# Shaping an antibody interface against a DUF4325 protein

The starting design is an antibody Fv set against a DUF4325 domain-containing protein from the Patescibacteria group.

Target: MNLELKKFGTMLISRPAGREAWLAARAYTLPQSLRGQIVVDFSGVAVLAPSWADEFLTKLVEKYGKEAVSFAHTENPSVLATLKTLRLT

Starting design: VH: EVQLVQSGAEVKKPGESLKISCKGSGYTSTNPYIGWVRQMPGKGLEWMGYIDLDKGETRYSEKFKVQVTISADKSISTAYLQWSSLKASDTAMYYCARDDDYDDDSDAFAVWGQGTLVTVSS VL: DIVMTQTPLSLSVTPGQPASISCRSSQSLDEGDAIILLHWYLQKPGQSPQLLIYEVSNRASGVPDRFSGSGSGTDFTLKISRVEAEDVGVYYCMQATRFPPTFGQGTKVEIK

This is the structural model for those sequences.
């Protein structure tokens, strides 16, 4: 599946907002089954902070496993820096 | 009715290769996943990994990732589990299993093969 | 990996008496409002495992209503209201909420 992070906003910066986005994605967007692949799409994201990503992306990888989660459109410097900081690459 | 039929028991020596099979029938096209489960003698069940029969995509538990290869032949609805070099510690019963039906994203094993006993001894 | 711990590991039951098996996870399987993918299997002597209960409390097709499941968070229970001779075997819980799926170590149920 393709998961567009821009639907949570273009400024993904606070831990509380990341937690709310995670709960919403789990309730309405993410697959129940562990099988299959998830592509996280960063198109349209202007800023990604480690605290937001730790509440969302870290939990996503913990649930589905690293091999099931890939990242697309990661050219933005804040996205690259955040992914490196959290060791998600 | 969905059924999984596995290949027969195997007796091997350490260092030999082996490929065992799991053939499905009566399947639905919406849930192509086949899982593999190991049961060592007198021990419990261990999840090994799965394959998507349609796409050929595989995932493994970390413990088994370098020990076995899971593959498929989509044209005959068959999944395979194989070792390039068997060890005595590979002696176990191996089951294939899948979810019952398309409408469940439960990842529950509703259908099981009969098991394949693999014995590896010098 | 999530560790699933079953208690007791062995259970000897007089026919017609109830039995209760506990399964505990090393992390909560309750991830908000999501369905909990906690399943129970029975492996009768000399047979392949069979699904008894899926998603905590739903009986699989053909499973008698004397089997029931419950639980949340880290604590889950399988109950057999009146044990029969055909219920002998090893019971396993399994979680499929976090990759990889993992089994409990099993609970052997015998008739005394």
């Amino acid at each position: 599946m393709n998961l567009e992070l821009k639907k949570f906003g273009t400024m993904l910066i606070s831990r509380p907002a990341g937690r709310e986005a995670w709960l919403a994605a789990r309730a309405y967007t993410l697959p129940q089954s562990l099988r299959g692949q998830i592509v996280v799409d960063f198109s349209g994201v202007a800023v990604l902070a480690p605290s937001w990503a730790d509440e969302f992306l870290t939990k996503l990888v913990e649930k589905y496993g690293k091999e099931a989660v890939s990242f697309a459109h990661t050219e933005n410097p804040s996205v690259l820096a955040t992914l490196k900081t959290l060791r998600l690459t | 009715e969905v059924q999984l039929v596995q290949s027969g028991a195997e007796v091997k020596k350490p260092g030999e290769s082996l490929k065992i099979s799991c053939k499905g029938s009566g399947y639905t096209s919406t849930n192509p996943y086949i899982g593999w489960v190991r049961q060592m003698p007198g021990k419990g069940l261990e999840w090994m990994g799965y394959i998507d029969l349609d796409k050929g995509e595989t995932r493994y538990s970390e413990k088994f990732k370098v020990q076995v290869t899971i593959s498929a032949d989509k044209s005959i609805s068959t999944a395979y589990l194989q070792w390039s070099s068997l060890k005595a510690s590979d002696t176990a019963m191996y089951y294939c299993a899948r979810d019952d039906d398309y409408d469940d994203d439960s990842d529950a094993f509703a259908v099981w093969g009969q098991g394949t006993l693999v014995t590896v001894s010098s | 990996d999530i560790v699933m711990t079953q208690t007791p590991l062995s259970l000897s039951v007089t026919p017609g008496q109830p039995a209760s098996i506990s399964c505990r996870s090393s992390q909560s399987l309750d991830e908000g409002d999501a369905i909990i993918l906690l399943h129970w299997y029975l492996q009768k002597p000399g047979q392949s495992p069979q699904l008894l209960i899926y998603e905590v409390s739903n009986r699989a097709s053909g499973v008698p209503d004397r089997f029931s499941g419950s639980g949340s968070g880290t604590d889950f229970t399988l109950k057999i209201s009146r044990v029969e001779a055909e219920d002998v075997g090893v019971y396993y819980c399994m979680q499929a909420t976090r990759f990889p799926p993992t089994f409990g170590q099993g609970t052997k149920v015998e008739i005394k």

Binder residues carry H: (heavy chain) or L: (light chain), target residues have no prefix, and numbering runs sequentially along each chain. All structures and outcomes here are computer predictions about the interface, not measurements.

The heavy chain surrounds R35, in a target loop, with two tyrosines and two aspartates. The light chain meets Q32 and L34 in that loop and reaches the helical residues R26, E62, K63 and Y64.

## Around Q32, K63 and Y64

What does H:L53I + L:T97I do, when H:L53 has no stable contact and the L:T97 backbone hydrogen-bonds to K63? The design ranks better and becomes the current lead. Neither position changes its contacts, while L:D33 gains a salt bridge to R26 and L:E55 loses its hydrogen bond to Q32. Any benefit may be indirect.

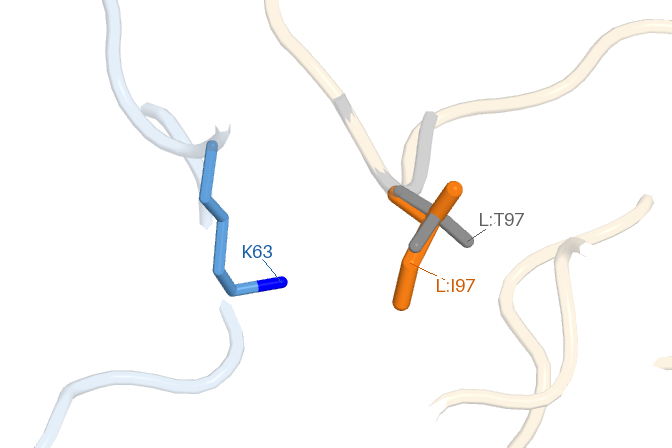
L:T97I beside K63, with the old side chain gray, the new one orange and target residues blue. Each close-up shows one of several predicted models, with close polar atoms joined by dashes; the text goes by what most predictions agree on, which may be fewer bonds.

H:D105 lies against Q32 and S33, its backbone bonded to Q32, which L:L37 also touches. How does H:D105Y + L:L37Y fare? It ranks far worse. L:Y37 still meets Q32, but H:Y105 only grazes it, and L:I35 loses its packing there. Two rings may crowd this loop.

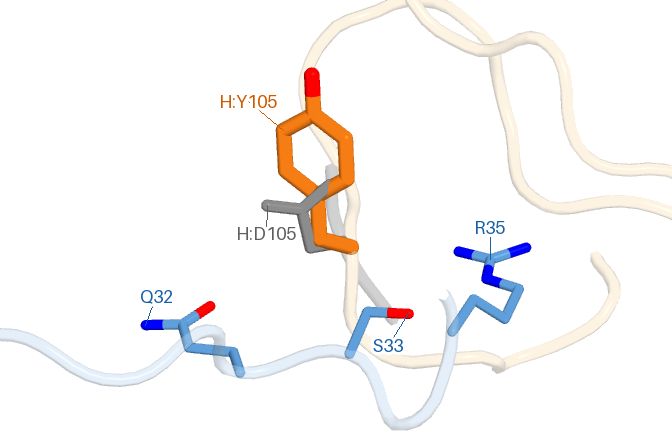
H:D105Y with Q32, S33 and R35.

L:F99 rests on Y64 and shares a backbone hydrogen bond with K63. What if it changes along with that same aspartate, in H:D105S + L:F99V? A much weaker binder is expected. No reliable pose emerges, so lost packing from the smaller side chains is only a guess.

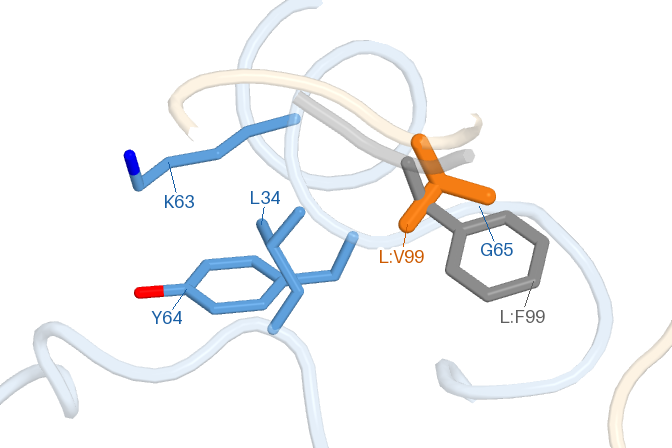
L:F99V with L34, K63, Y64 and G65.

What about H:R59Y + L:G32E, where H:R59 bonds to the Y64 backbone and touches A68, and L:G32 brushes R26? This ranks far worse than the current lead. Its placement is too uncertain for contacts to explain why.

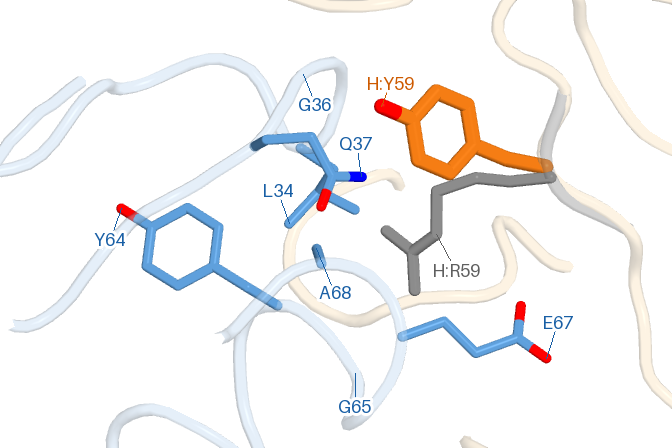
H:R59Y near Y64 and A68, overlaid on the earlier design's pose.

## R35 and the light-chain loops

H:Y33 leans on R35, as L:F99 does on Y64. Where does H:Y33F + L:F99N land? It ranks far worse. Both new residues keep those contacts and L:N99 adds others, but H:R59 loses its bond to Y64, L:P101 leaves L34, and H:D105 stops packing against Q32. The phenylalanine at L:99 may help seat its neighbors.

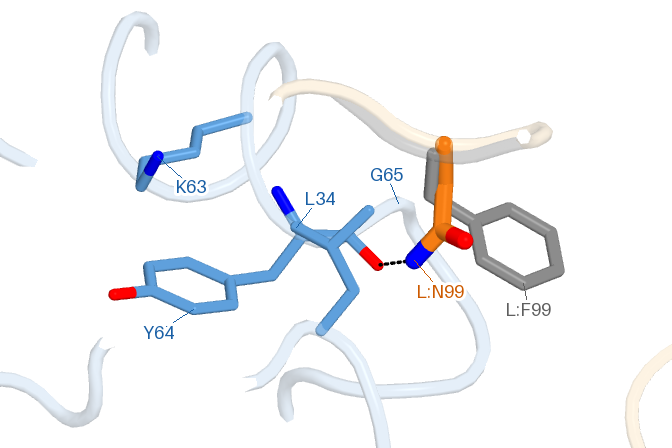
L:F99N among L34, K63, Y64 and G65.

H:N31 hardly reaches R35, whereas H:D99 forms a salt bridge with it. What follows from H:N31D + H:D99Q? The prediction is a weaker binder. H:D31 takes over the salt bridge and H:Q99 makes a hydrogen bond to R35, suggesting that where the charge sits matters.

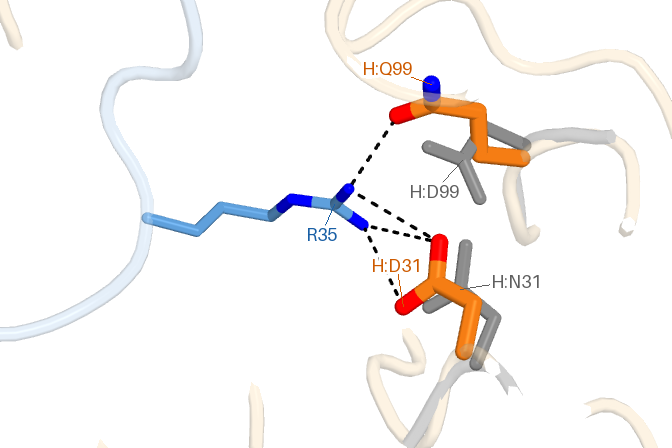
H:N31D + H:D99Q around R35.

How does H:S106R + L:F99N do, replacing a serine that skims Q32 and the ring on Y64? It ranks far worse, with no dependable pose. Losing the ring or adding positive charge near R35 could be responsible.

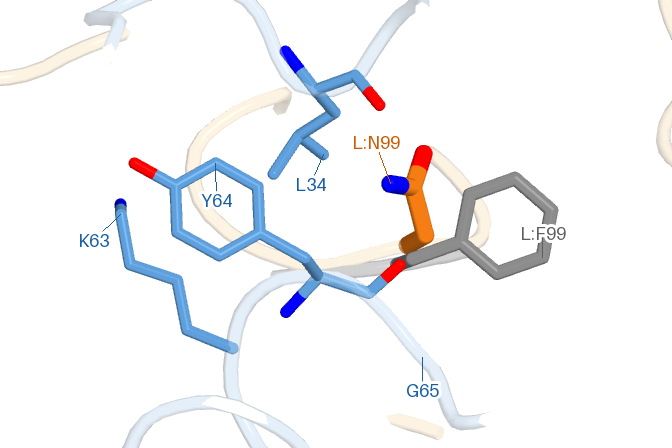
L:F99N near K63 and Y64, overlaid on the earlier design's pose.

L:E31 holds R26 through packing, a salt bridge and a backbone hydrogen bond. With H:Y33 on R35, what comes of H:Y33F + L:E31D? The design ranks worse. H:F33 still meets R35, and L:D31 keeps both polar links but loses the packing. Shorter reach may be the cost, though the missing tyrosine hydroxyl could contribute.

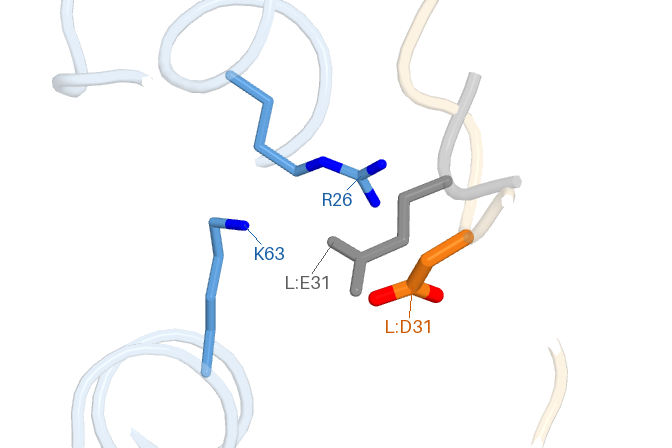
L:E31D with R26 and K63.

Where does H:D105S + L:F99I stand, changing the aspartate against Q32 and S33 and the phenylalanine at K63 and Y64? It ranks far worse than the current lead. The predicted placement is too doubtful to assign contacts. Isoleucine, like valine, may be a poor stand-in for a flat ring, but both designs also carry H:D105S, so the cause stays open.

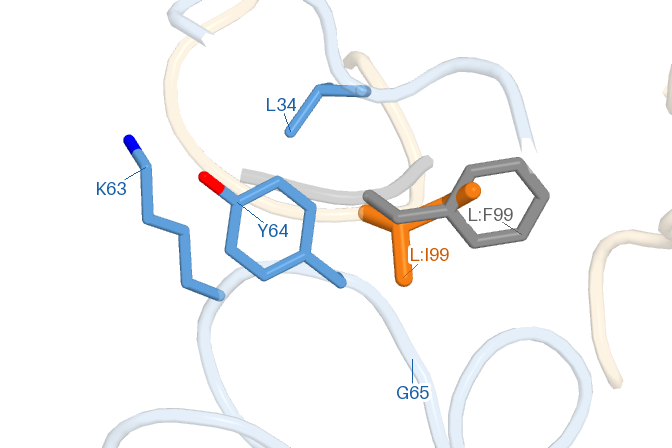
L:F99I with L34, K63, Y64 and G65.

L:I97 bonds to K63 through its backbone, and L:R98 scarcely contacts L34, E62 and K63. What does L:I97D + L:R98K bring? It is expected to be a stronger binder and becomes the current lead. L:D97 keeps the backbone bond and adds salt bridges to R26 and K63, while L:K98 settles against E62 and K63. L:E31 trades its backbone bond to R26 for a hydrogen bond to W22, and L:E55 regains Q32. An acid between two basic residues plausibly helps, although neither substitution is tested alone.

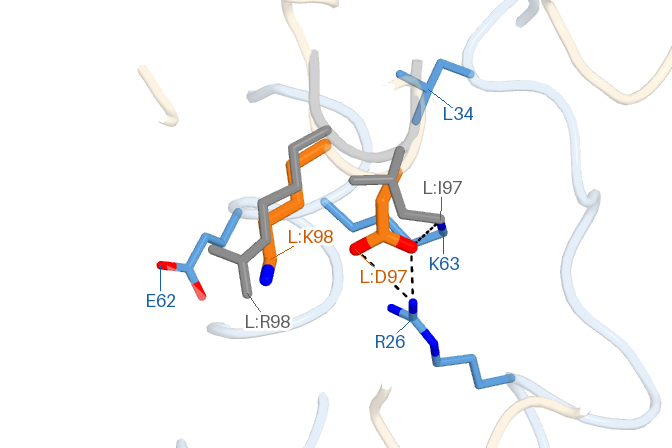
L:I97D + L:R98K with R26, E62 and K63.

## CDR-H3 and CDR-L1 at Q32

With H:S106 at the fringe of Q32 and L:L37 against it, what is the effect of H:S106N + L:L37R? The pair ranks far worse. L:R37 still touches Q32, but H:N106 has no lasting contact, H:D105 loses its bond to Q32, and L:D33 releases R26. A long, positive side chain may unsettle these loops.

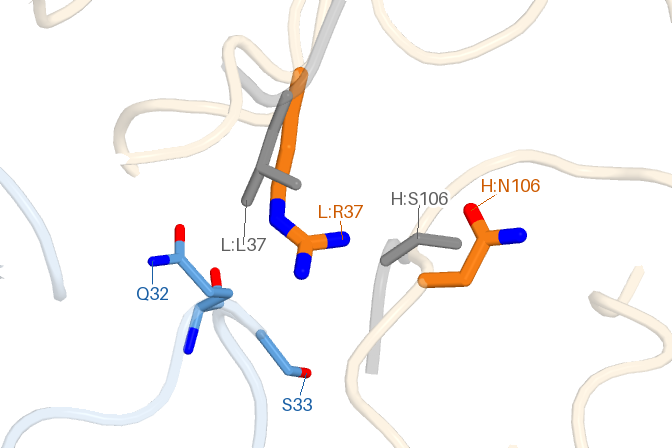
H:S106N + L:L37R near Q32 and S33.

H:D105 bonds to Q32 and S33 through its backbone, and L:D97 bridges R26 and K63. How does H:D105E + L:D97T compare? A far weaker binder is predicted. H:E105 keeps similar contacts, but L:T97 forms neither salt bridge, and L:D33 also loses R26. The missing charge at L:97 seems the likelier cause.

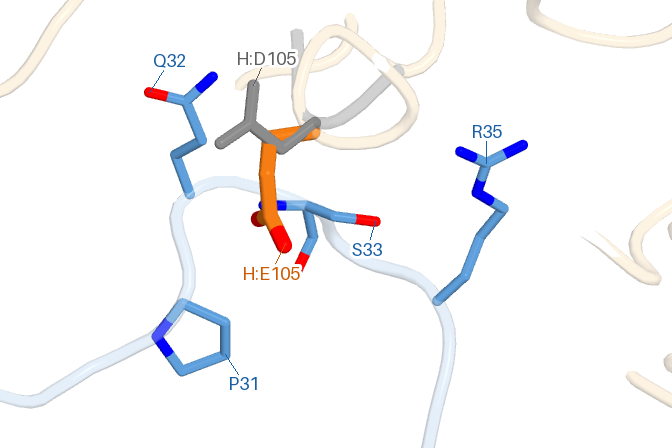
H:D105E with Q32, S33 and R35.

Both H:D105 and L:L37 press against Q32. What happens with H:D105Q + L:L37E? This design ranks better and is carried forward as the current lead. L:E37 adds a hydrogen bond to Q32, while H:Q105 loses its own but keeps the packing and the S33 backbone bond. Elsewhere, the H:S106 backbone bonds to R35, L:K98 forms a salt bridge with E62, and L:A34 replaces L:D33 against R26. Glutamate can accept a hydrogen bond from the Q32 amide, which may account for part of the gain.

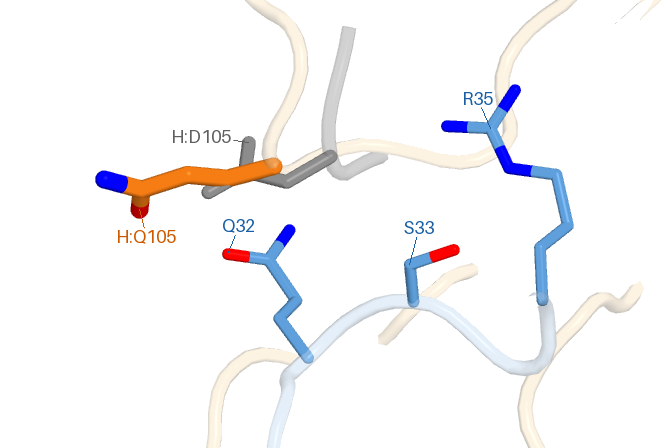
H:D105Q with Q32, S33 and R35.

## Between L34 and Y64

H:R59 contacts the Y64 backbone and A68, and L:E55 hydrogen-bonds to Q32. Where does H:R59K + L:E55D rank? Far worse, although both charges are preserved. Those contacts all survive, and H:K59 also bonds to the L34 backbone, so the contacts leave the drop unexplained.

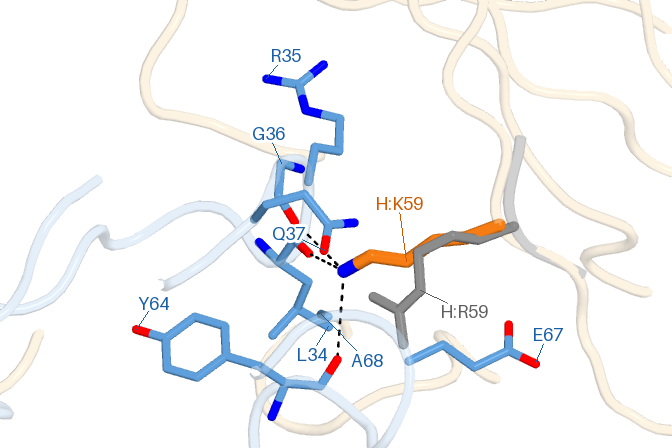
H:R59K near L34, Y64 and A68.

What of H:S106D + L:F99W, at the backbone link to R35 and the ring on Y64? It is expected to bind much more weakly. H:D106 keeps the link and L:W99 spreads onto L34 and G65, but L:K98 loses its packing against E62. Tryptophan may be too large here, or the extra acid may repel neighboring aspartates.

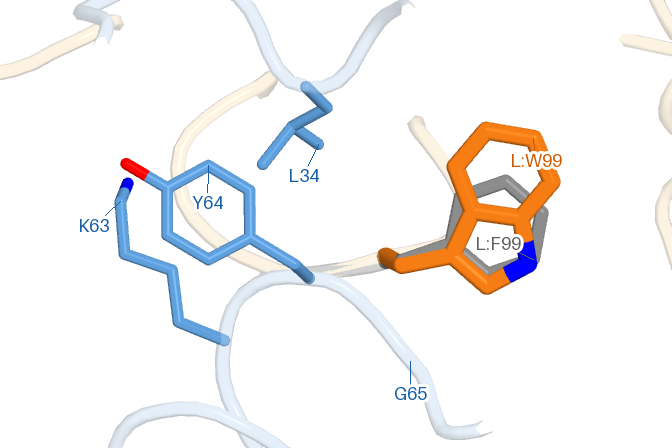
L:F99W among L34, K63, Y64 and G65.

H:Y50 lies along R35 and bonds to the G36 backbone, while L:P101 touches L34. How does H:Y50E + L:P101A turn out? It ranks far worse. H:E50 exchanges both contacts for a salt bridge to R35, L:A101 loses L34, and the H:S106 bond to R35 disappears. The new charge pair probably cannot repay the lost fit.

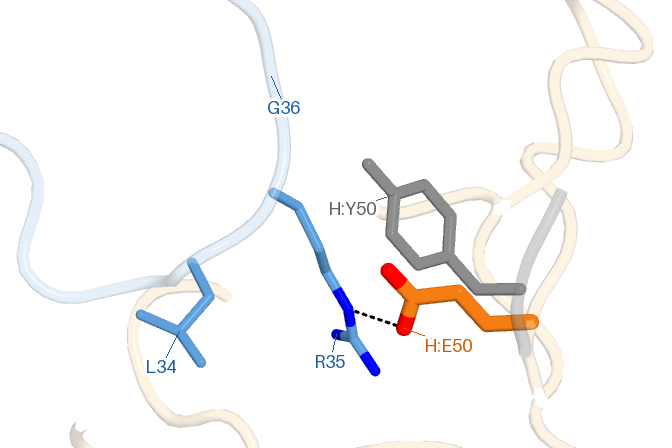
H:Y50E with L34, R35 and G36.

## The whole interface

The best design carries H:L53I + H:D105Q + L:L37E + L:T97D + L:R98K. It ranks far better than the start, and its interface is predicted with confidence.

Best design: VH: EVQLVQSGAEVKKPGESLKISCKGSGYTSTNPYIGWVRQMPGKGLEWMGYIDIDKGETRYSEKFKVQVTISADKSISTAYLQWSSLKASDTAMYYCARDDDYDDQSDAFAVWGQGTLVTVSS VL: DIVMTQTPLSLSVTPGQPASISCRSSQSLDEGDAIIELHWYLQKPGQSPQLLIYEVSNRASGVPDRFSGSGSGTDFTLKISRVEAEDVGVYYCMQADKFPPTFGQGTKVEIK

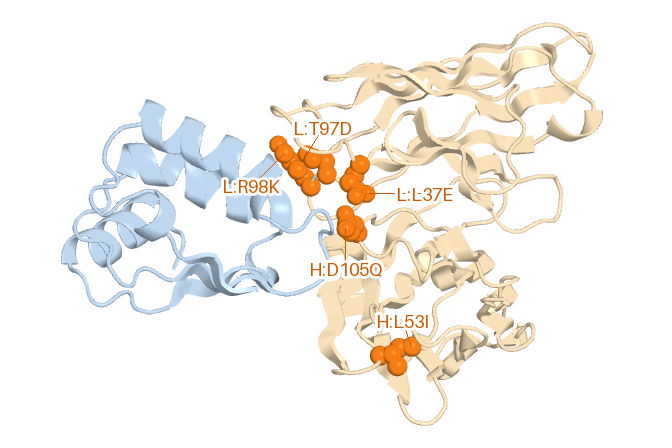
The final complex, with the target pale blue, the binder pale orange and side chains that differ from the start as orange spheres.

The predictions favor well-placed acids facing the target's basic residues: H:D99 and H:D107 at R35, L:E31 at R26, and L:D97 between R26 and K63. Lysines at L:98 and H:65 pair with E62 and E67. Around Q32, the predictions favor hydrogen bonds from L:E37 and L:E55, with packing from H:Q105 and L:I35. They also favor keeping H:Y33 and H:Y50 on R35, L:F99 and H:R59 at Y64, and L:P101 on L34.

Because substitutions come in pairs, blame for any single one is tentative. Still, the predictions argue against replacing L:F99, putting tyrosine or arginine at L:37, putting serine or tyrosine at H:105, or removing the acids at H:99 and L:97. Even designs that preserve charge or add contacts can rank worse, so side-chain shape and position appear to matter as well.